Client: I have a nanobody design against human FERM domain-containing protein 4A (FRMD4A).

Target: RRCQVHLLDDRKLELLVQPKLLAKELLDLVASHFNLKEKEYFGIAFTDETGHLNWLQLDRRVLEHDFPKKSGPVVLYFCVRFYIESISYLKDNATIELFFLNAKSCIYKELIDVDSEVVFELASYILQEAKGDFSSNEVVRSDLKKLPALPTQALKEHPSLAYCEDRVIEHYKKLNGQTRGQAIVNYMSIVESLPTYGVHYYAVKDKQGIPWWLGLSYKGIFQYDYHDKVKPRKIFQWRQLENLYFREKKFSVEVHDPRRASVTRRTFGHSGIAVHTWYACPALIKSIWAMAISQHQFYLDRK

Starting nanobody: DVQLVESGGGLVQPGGSLRLSCAASGFTFSSYTVGWFRQAPGKEREFIGAIYGSGGSTYYAVSEKGRFTISRDNSKNTLYLQMNSLRPEDTAVYYCAKSEYDIIYKIGGRTYYMDVWGQGTLVTVSS

In silico complex, binder last:
């Protein structure tokens, strides 16, 4: 079957995938293209028929996944699946550069919530990394048209493109003499501080039908008000969790809460145990389940 | 009406064997995870093991591996616990329970959330 793997550097890898090819083998092929050794942070994703992002399971064959029923090649995305606190924990420059490319893509596609002034500062680091030191206003304006540095939402919040460009130039002038590597580190330091960075968000409902965001990361499982992806309402760290539960349209977590021991509803052997349940369509619940398990396994591997 | 009814408890000597049964009714038995728990006097309820509806995979508490075997007969809507090499510390009320879930992923913990419990059957291991 023909497959297109979209790479983080805007290139596409076109492949004829054989029925026996494992997802791990595809990931290894893509990783070798980048001389990437630290493959554990990355995955191959696709958009399913319902529009939800899913990840290839490394122990399964690529062609056994539920791709959209369309003519043409299967579209796959190589991207960061497992985020960490800081790129300073990464051992190889190839890994750091891929995290940088991934972060730039997320900011440009507006997947990360970020204030306009922060966007302008980030754009200055993109220019420093790609073009070196500031030379002139006209060169910067030309370069900003060519680079995916300014997401549409940031441009719309201000009176003109020229205003936004001038803000970027102000930040960029301060960077004179920074190396490419310093620009990457500074860019990533800012992005890593953003509250929505590194969280996989899912739209769910509770038993009463009230909508929430459920966030999954190596830190745990987070419940957010539907209108506030930034500050979680509830935090379920992995060490607090006892069990995860899955059936059809529901996903539940079981937590130990010592404070609830005095008010726990009587059940045999249950003391201080609370269960929290969320609902979504079966396809989305499957995605949440797969991500939750993989994130917990990643958490265990880093301990 | 979802019901779980345990049977097969009783007095047995140390080193003996006992098979417990749990008759299930009021739900599609084959579609749900079911399991065994026990509670010794004065102690918290302890997980023994569970068997998934899909595929029949079993999980056991680490301490019970090797002596106890969980099985199910979906044609009879019955869950079984085979206990061998019984010891006085196995004296407890044994419960079967049903999860409202098909699949459970264990992170930590020594117990599972179950939505329906049987009344229990007493096993006494004494000389």
């Amino acid at each position: 079957r023909r497959c297109q793997v979209h790479l983080l550097d805007d290139r596409k890898l076109e492949l004829l995938v054989q029925p026996k090819l494992l997802a791990k083998e595809l990931l290894d092929l893509v990783a070798s293209h980048f001389n990437l050794k630290e493959k554990e942070y990355f995955g191959i994703a696709f958009t399913d028929e319902t529009g939800h992002l899913n990840w290839l399971q490394l122990d399964r064959r690529v062609l056994e996944h539920d791709f959209p029923k369309k003519s043409g090649p299967v579209v796959l995305y190589f991207c960061v699946r497992f985020y960490i606190e800081s790129i300073s924990y990464l051992k190889d420059n190839a890994t750091i550069e891929l995290f940088f490319l991934n972060a730039k893509s997320c900011i440009y596609k507006e997947l990360i919530d970020v204030d306009s002034e922060v966007v302008f500062e980030l754009a200055s680091y993109i220019l420093q990394e790609a073009k070196g030191d500031f030379s002139s206003n006209e060169v910067v304006r030309s370069d900003l048209k060519k680079l995916p540095a300014l997401p549409t939402q940031a441009l719309k919040e201000h009176p003109s493109l020229a205003y936004c460009e001038d803000r970027v130039i102000e930040h960029y002038k301060k960077l004179n003499g920074q190396t490419r590597g310093q620009a990457i580190v500074n860019y990533m330091s800012i992005v890593e501080s953003l509250p929505t960075y590194g969280v996989h968000y899912y739209a769910v409902k509770d038993k009463q039908g009230i909508p929430w965001w459920l966030g999954l990361s190596y830190k745990g499982i987070f419940q957010y008000d539907y209108h506030d992806k930034v500050k979680p309402r509830k935090i379920f760290q992995w060490r607090q969790l006892e069990n995860l539960y899955f059936r059809e349209k529901k996903f539940s977590v079981e937590v130990h809460d010592p404070r609830r021991a005095s008010v726990t509803r009587r059940t045999f052997g249950h003391s201080g145990i609370a269960v929290h349940t969320w609902y979504a369509c079966p396809a989305l619940i499957k995605s949440i389940w797969a991500m939750a398990i993989s994130q917990h396994q990643f958490y265990l591997d880093r301990k | 009406d979802v019901q779980l009814v345990e049977s097969g408890g009783g007095l047995v000597q140390p080193g003996g064997s006992l098979r417990l049964s749990c008759a299930a009714s009021g739900f599609t038995f084959s579609s749900y995870t079911v399991g065994w728990f026990r509670q010794a006097p004065g102690k918290e309820r302890e997980f023994i093991g569970a068997i998934y509806g899909s595929g029949g995979s079993t999980y056991y508490a680490v301490s019970e591996k090797g002596r106890f075997t969980i099985s199910r007969d979906n044609s009879k809507n019955t869950l079984y616990l085979q206990m061998n090499s019984l010891r006085p510390e196995d004296t407890a009320v044994y419960y079967c329970a049903k999860s409202e879930y098909d699949i459970i992923y264990k992170i930590g913990g020594r117990t599972y959330y179950m939505d329906v419990w049987g009344q229990g059957t007493l096993v006494t291991v004494s000389s």

How does it sit?

Consultant: The prediction cannot place it reliably on the target. All structures and binding changes here are computed, not observed. Numbering runs sequentially along each chain rather than by an antibody scheme, and every change is in the nanobody.

Client: What does Ser31Gln + Tyr112Ser do?

Consultant: The mutant ranks just as poorly as the start, which remains our baseline, the best design so far. A longer side chain in CDR1 and a smaller one in CDR3 still give no dependable pose.

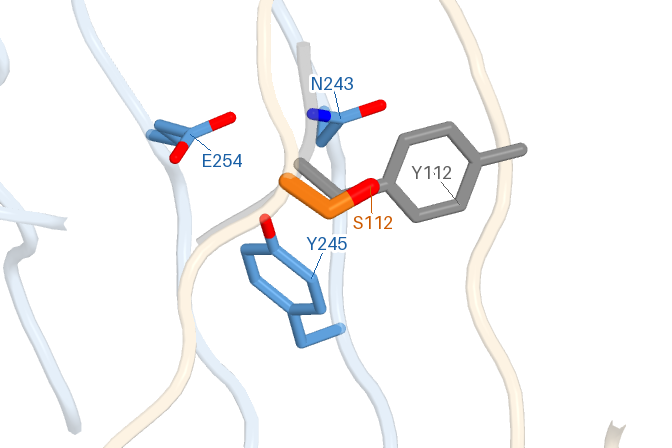
Tyr112Ser, with the old side chain gray, the new one orange, and target Asn243, Tyr245 and Glu254 blue. Here and below, any dashes link polar atoms that lie close in one sampled model; the text follows the consensus of the predictions, so the two can differ.

Client: And Thr33Val + Tyr52Ser + Gly109Asp?

Consultant: It ranks better and becomes the baseline. There is a change in each CDR, but placement remains uncertain, so contacts cannot explain the gain.

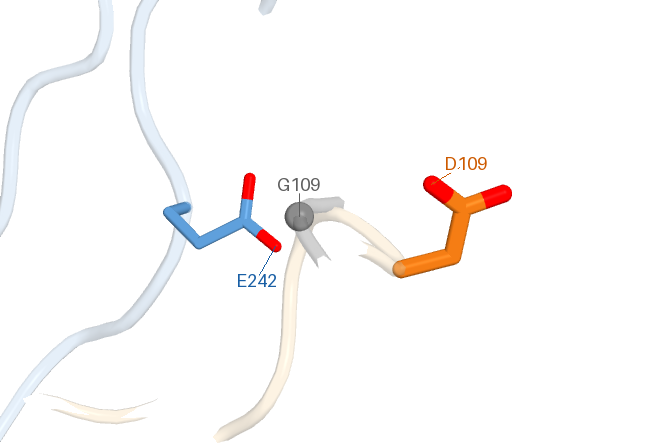
Gly109Asp with target Glu242.

Client: What about Ser31Tyr + Ile103Trp + Tyr105Ser + Tyr113Gln?

Consultant: It comes out behind in the prediction and is dropped. It adds aromatic rings in CDR1 and CDR3 while removing others from CDR3, but without a settled pose I cannot assign blame.

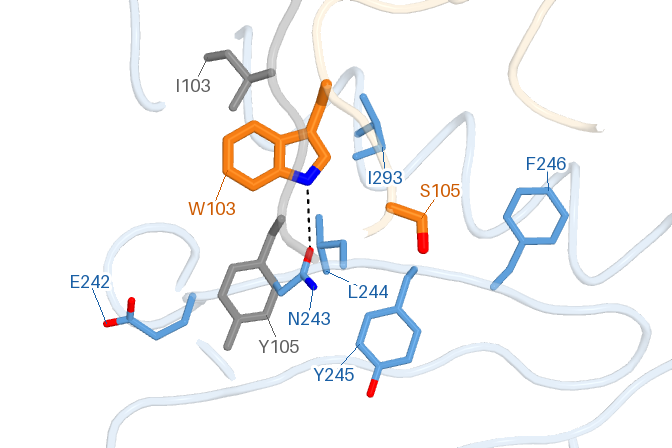
Tyr105Ser + Ile103Trp with target Leu244, Phe246 and Ile293, the old binder laid onto the new pose.

Client: How does Val33Ile + Asp109Gly + Thr111Phe + Tyr112Leu fare?

Consultant: It is a far better predicted binder and the new baseline. CDR3 now has a credible placement. The Gly109 backbone hydrogen-bonds to target Glu242, Phe111 lies against target Glu242 and Ile273 while its backbone bonds to Asn243, and Leu112 rests on target Tyr245. Ile33, in CDR1, makes no consistent contact. Removing a negative charge near Glu242 may help, but the changes share the credit.

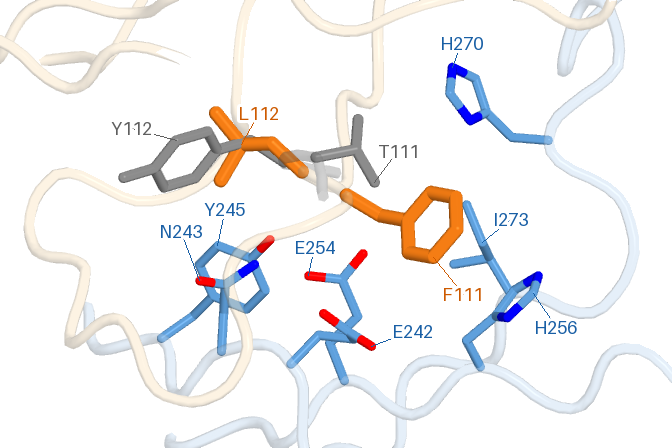
Thr111Phe + Tyr112Leu with target Glu242, Asn243, Tyr245 and Ile273.

Client: What follows from Ile103Val + Gly109Asn + Leu112Val?

Consultant: Predicted binding is essentially unchanged, so the baseline stays. The smaller valines keep their target partners, Phe246 and Trp289 for position 103 and Tyr245 for 112. Asn109 loses glycine's backbone pairing with target Glu242, while Lys106 and Arg110 gain hydrogen bonds that may compensate.

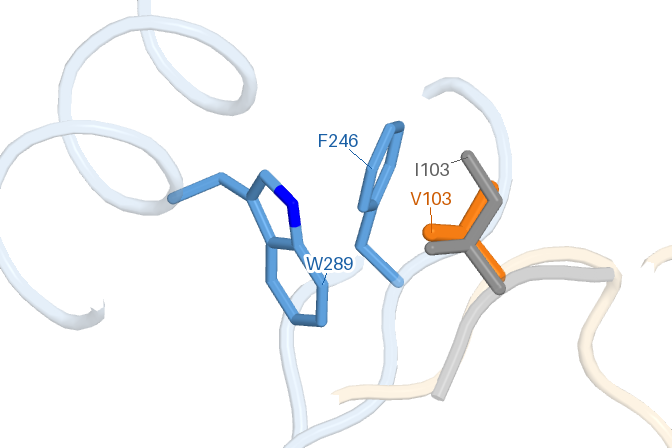
Ile103Val with target Phe246 and Trp289.

Client: And Ile107Trp + Asp115Met?

Consultant: Predicted binding is sharply reduced, and the mutant is discarded. In the baseline's CDR3, Ile107 nestles among target Trp238, Leu241, Leu244 and His296, and the Asp115 backbone bonds to target Arg266. The mutant can no longer be placed reliably. Tryptophan is plausibly too bulky for that largely hydrophobic site, although Met115 could contribute.

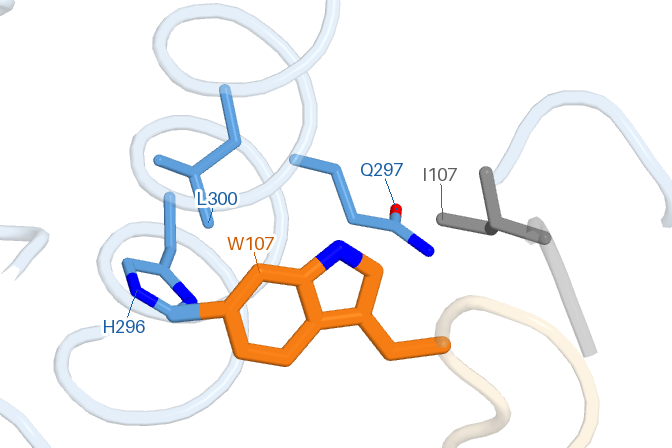
Ile107Trp with target His296, Gln297 and Leu300, the old binder laid onto the new pose.

Client: What about Ser31Asp + Ile103Tyr + Gly109Ser + Phe111Thr?

Consultant: This one comes out ahead in the prediction and is carried forward. Asp31 keeps a backbone bond to target Arg247 and adds a salt bridge to it. Tyr103 retains isoleucine's contacts with target Phe246 and Trp289, aromatic neighbours that may suit a ring. Ser109 gives up backbone pairing with target Glu242, and Thr111 loses phenylalanine's packing, but the combination apparently outweighs those losses.

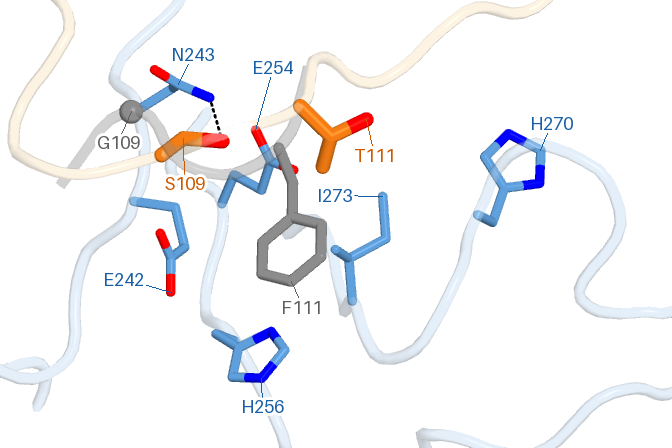
Phe111Thr + Gly109Ser with target Glu242, Asn243 and Ile273.

Client: How about Lys106Leu + Ser109Asp?

Consultant: It ranks about level, and neither change is kept. Either side chain at 106 only grazes target Glu242 and Asn243. Asp109 preserves the backbone bond to Glu242 but brings two negative charges together, while framework Glu44 gains a salt bridge to target Arg265.

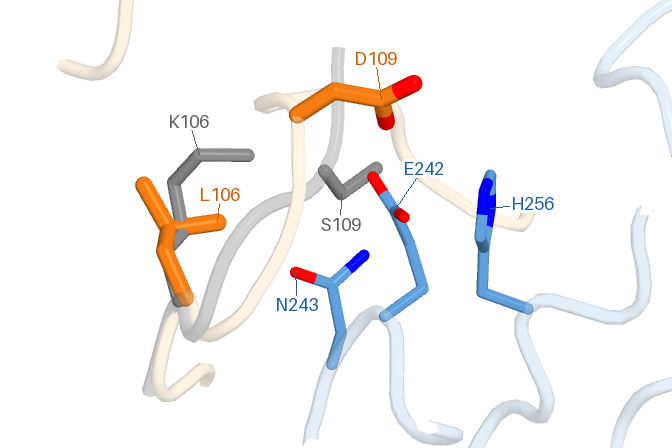
Ser109Asp + Lys106Leu with target Glu242, Asn243 and His256.

Client: What does Asp102Glu do?

Consultant: Predicted binding is much the same, so Asp102 stays. The longer acid in CDR3 still leans on target Arg247 and pairs with the Phe246 backbone, but loses the salt bridge to Arg247. A new hydrogen bond from Tyr101 to target Thr277 may offset that.

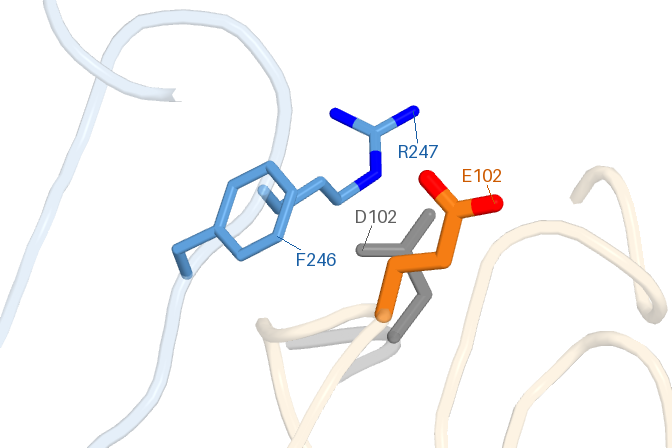
Asp102Glu with target Phe246 and Arg247.

Client: And Lys98Arg + Tyr103Ile + Ser109Gly?

Consultant: That is a poorer predicted binder, so the baseline holds. Position 98 has no lasting target contact either way, Ile103 meets the same partners as tyrosine, and Gly109 regains backbone pairing with target Glu242. These contacts do not explain the drop. A preference for tyrosine at 103 would fit, but is not isolated.

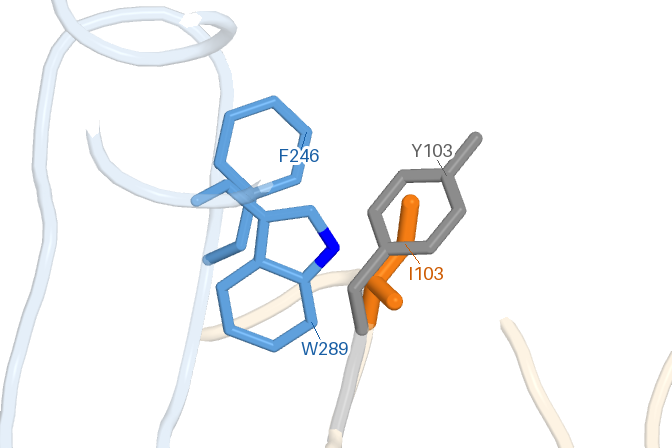
Tyr103Ile with target Phe246 and Trp289.

Client: What about Lys106Leu alone?

Consultant: Predicted binding is slightly improved, making this the baseline. Like lysine, leucine only brushes target Glu242 and Asn243, so the benefit may be indirect: Thr111 now rests against Glu242. The result also suggests that Asp109 cancels this small gain when the two are combined.

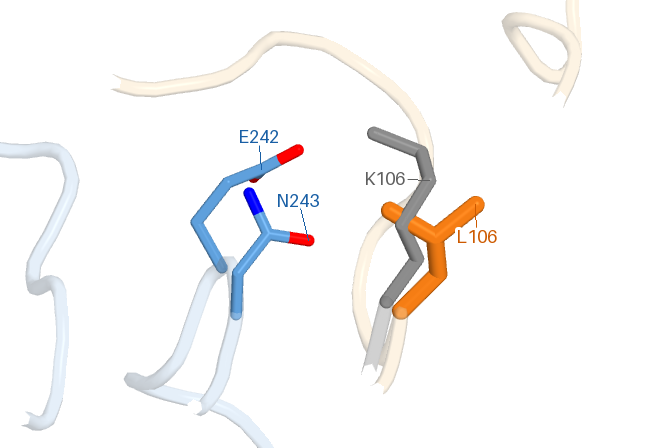
Lys106Leu with target Glu242 and Asn243.

Client: How does Asp102Glu do on this baseline?

Consultant: Here it ranks worse and is set aside. Glu102 again lacks the salt bridge to target Arg247, despite gaining backbone pairing with Phe246. Tyr32 also loses its hydrogen bond to that arginine, and Leu112 leaves target Tyr245. Aspartate's shorter reach seems to suit the salt bridge, though the cost of lengthening it depends on context.

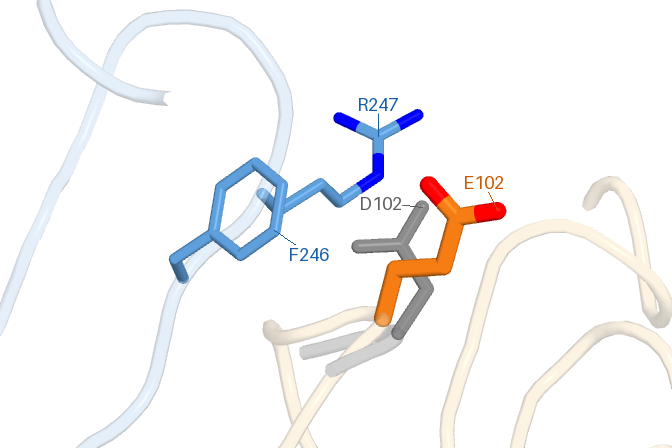
Asp102Glu beside target Phe246 and Arg247.

Client: And Gly108Glu?

Consultant: The ranking hardly moves, and Gly108 stays. Glutamate keeps the backbone pairing with target Glu242, adds packing against it, and gains a backbone bond to target Asn243. Repulsion between the acids, and contacts lost by neighbouring Ile107, may cancel those gains.

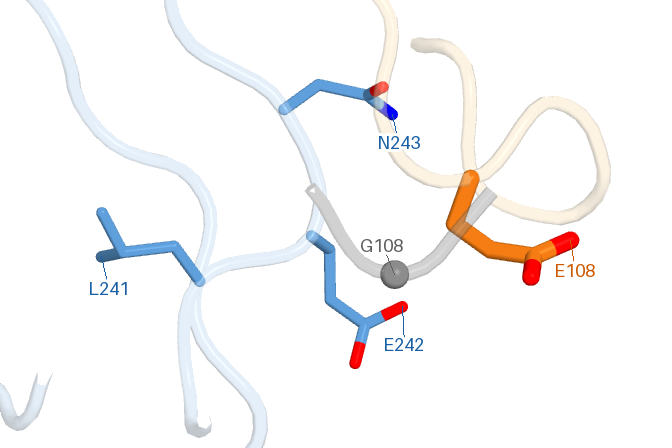
Gly108Glu with target Leu241, Glu242 and Asn243.

Client: What comes of Lys98Thr + Asp115Arg?

Consultant: Predicted binding is about unchanged, leaving the baseline in place. These positions at the ends of CDR3 have no stable hold on the target in either design, which may be why altering their charges matters little.

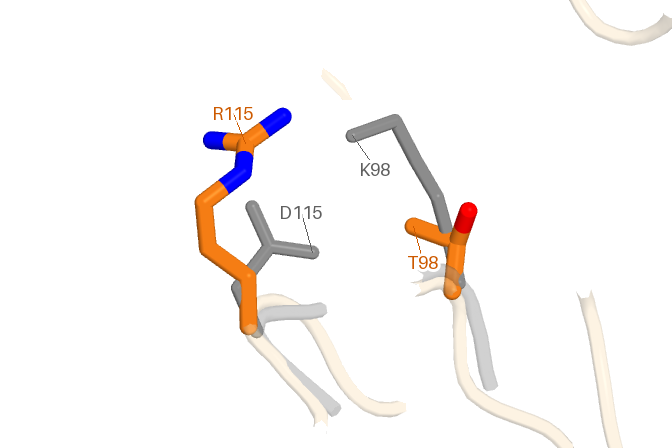
Lys98Thr + Asp115Arg, with no target residue near enough to draw.

Client: What about Tyr101Gln + Tyr113Phe?

Consultant: It ranks far worse and is rejected. Tyr101 lies against target Tyr245, Phe246, Lys250 and Ser252, hydrogen-bonding to the serine. Glutamine retains only Tyr245 among these, and bonds to the target's Arg247 backbone. Phe113 keeps its backbone bonds and touches target Val275, but trades Tyr245 and His270 for Thr267 and Phe268. Glu100 also loses its salt bridge to target Lys250. Losing the broad ring at 101 is a likely cause, though the changes cannot be separated.

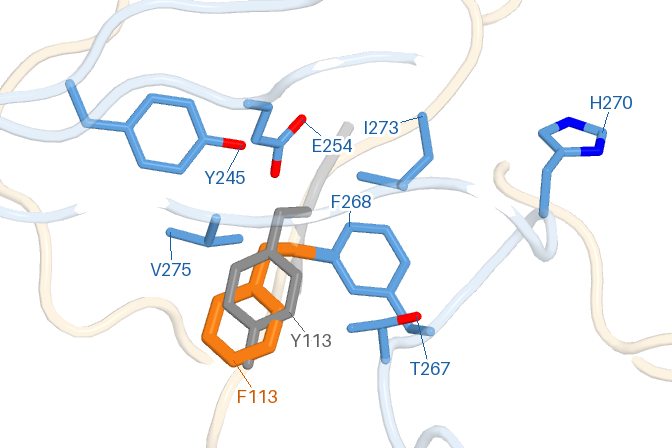
Tyr113Phe with target Tyr245, Thr267, Phe268, His270 and Val275.

Client: And Ser30Asp + Gly35Ala + Thr111Ser?

Consultant: Predicted binding is reduced, so none is kept. The CDR1 positions make no regular target contact before or after. Ser111 preserves the backbone bonds but loses packing against target Glu242 and Ile273, suggesting that threonine's methyl group is useful. Tyr32 also loses its hydrogen bond to target Arg247, so the cause is uncertain.

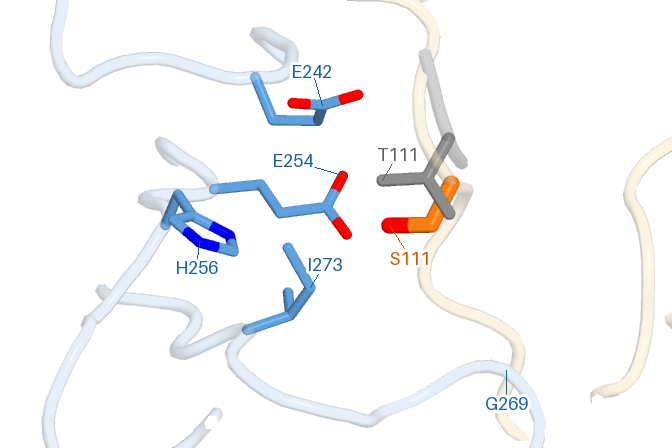
Thr111Ser with target Glu242, His256 and Ile273.

Client: Which design is best overall?

Consultant: The baseline that gains Lys106Leu. It differs from the start by Ser31Asp + Thr33Ile + Tyr52Ser + Ile103Tyr + Lys106Leu + Gly109Ser + Tyr112Leu and is a far better predicted binder, with moderate confidence in its interface.

Its sequence: DVQLVESGGGLVQPGGSLRLSCAASGFTFSDYIVGWFRQAPGKEREFIGAISGSGGSTYYAVSEKGRFTISRDNSKNTLYLQMNSLRPEDTAVYYCAKSEYDYIYLIGSRTLYMDVWGQGTLVTVSS

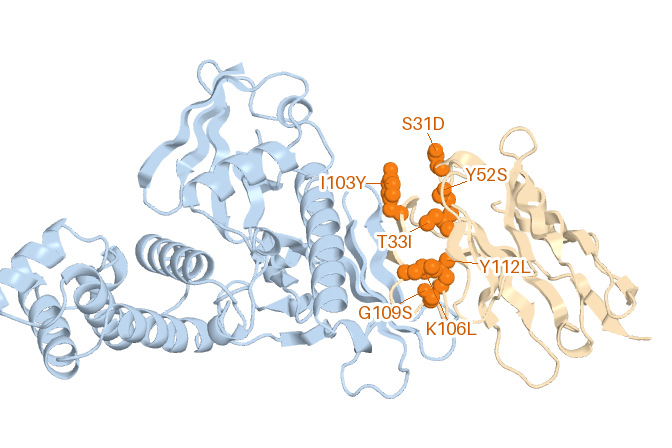
The final complex, with the target pale blue, the nanobody pale orange, and side chains differing from the start as orange spheres.

Client: So what does this target want from a binder?

Consultant: The predictions favor a CDR3 that pairs its backbone with the target strand from Glu242 to Phe246, using binder positions 103, 105, 107 and 108. Tyrosines supply much of the packing: Tyr101 and Tyr113 around target Tyr245, Tyr103 against target Phe246 and Trp289, and Tyr105 along the target helix bearing Trp289, Ile293 and His296. Position 107 appears to suit an aliphatic residue of isoleucine's size, 112 accepts leucine or valine, and 111 seems to benefit from more bulk than serine.

They also favor complementary charges: Asp102, supported by Tyr32, at target Arg247, Glu100 at target Lys250, and Arg110 at target Glu242. Acids at 108 or 109 bring no predicted gain. Avoid lengthening Asp102, and be wary of enlarging Ile107 or replacing Tyr101 and Tyr113, remembering that these latter warnings rest on combined changes.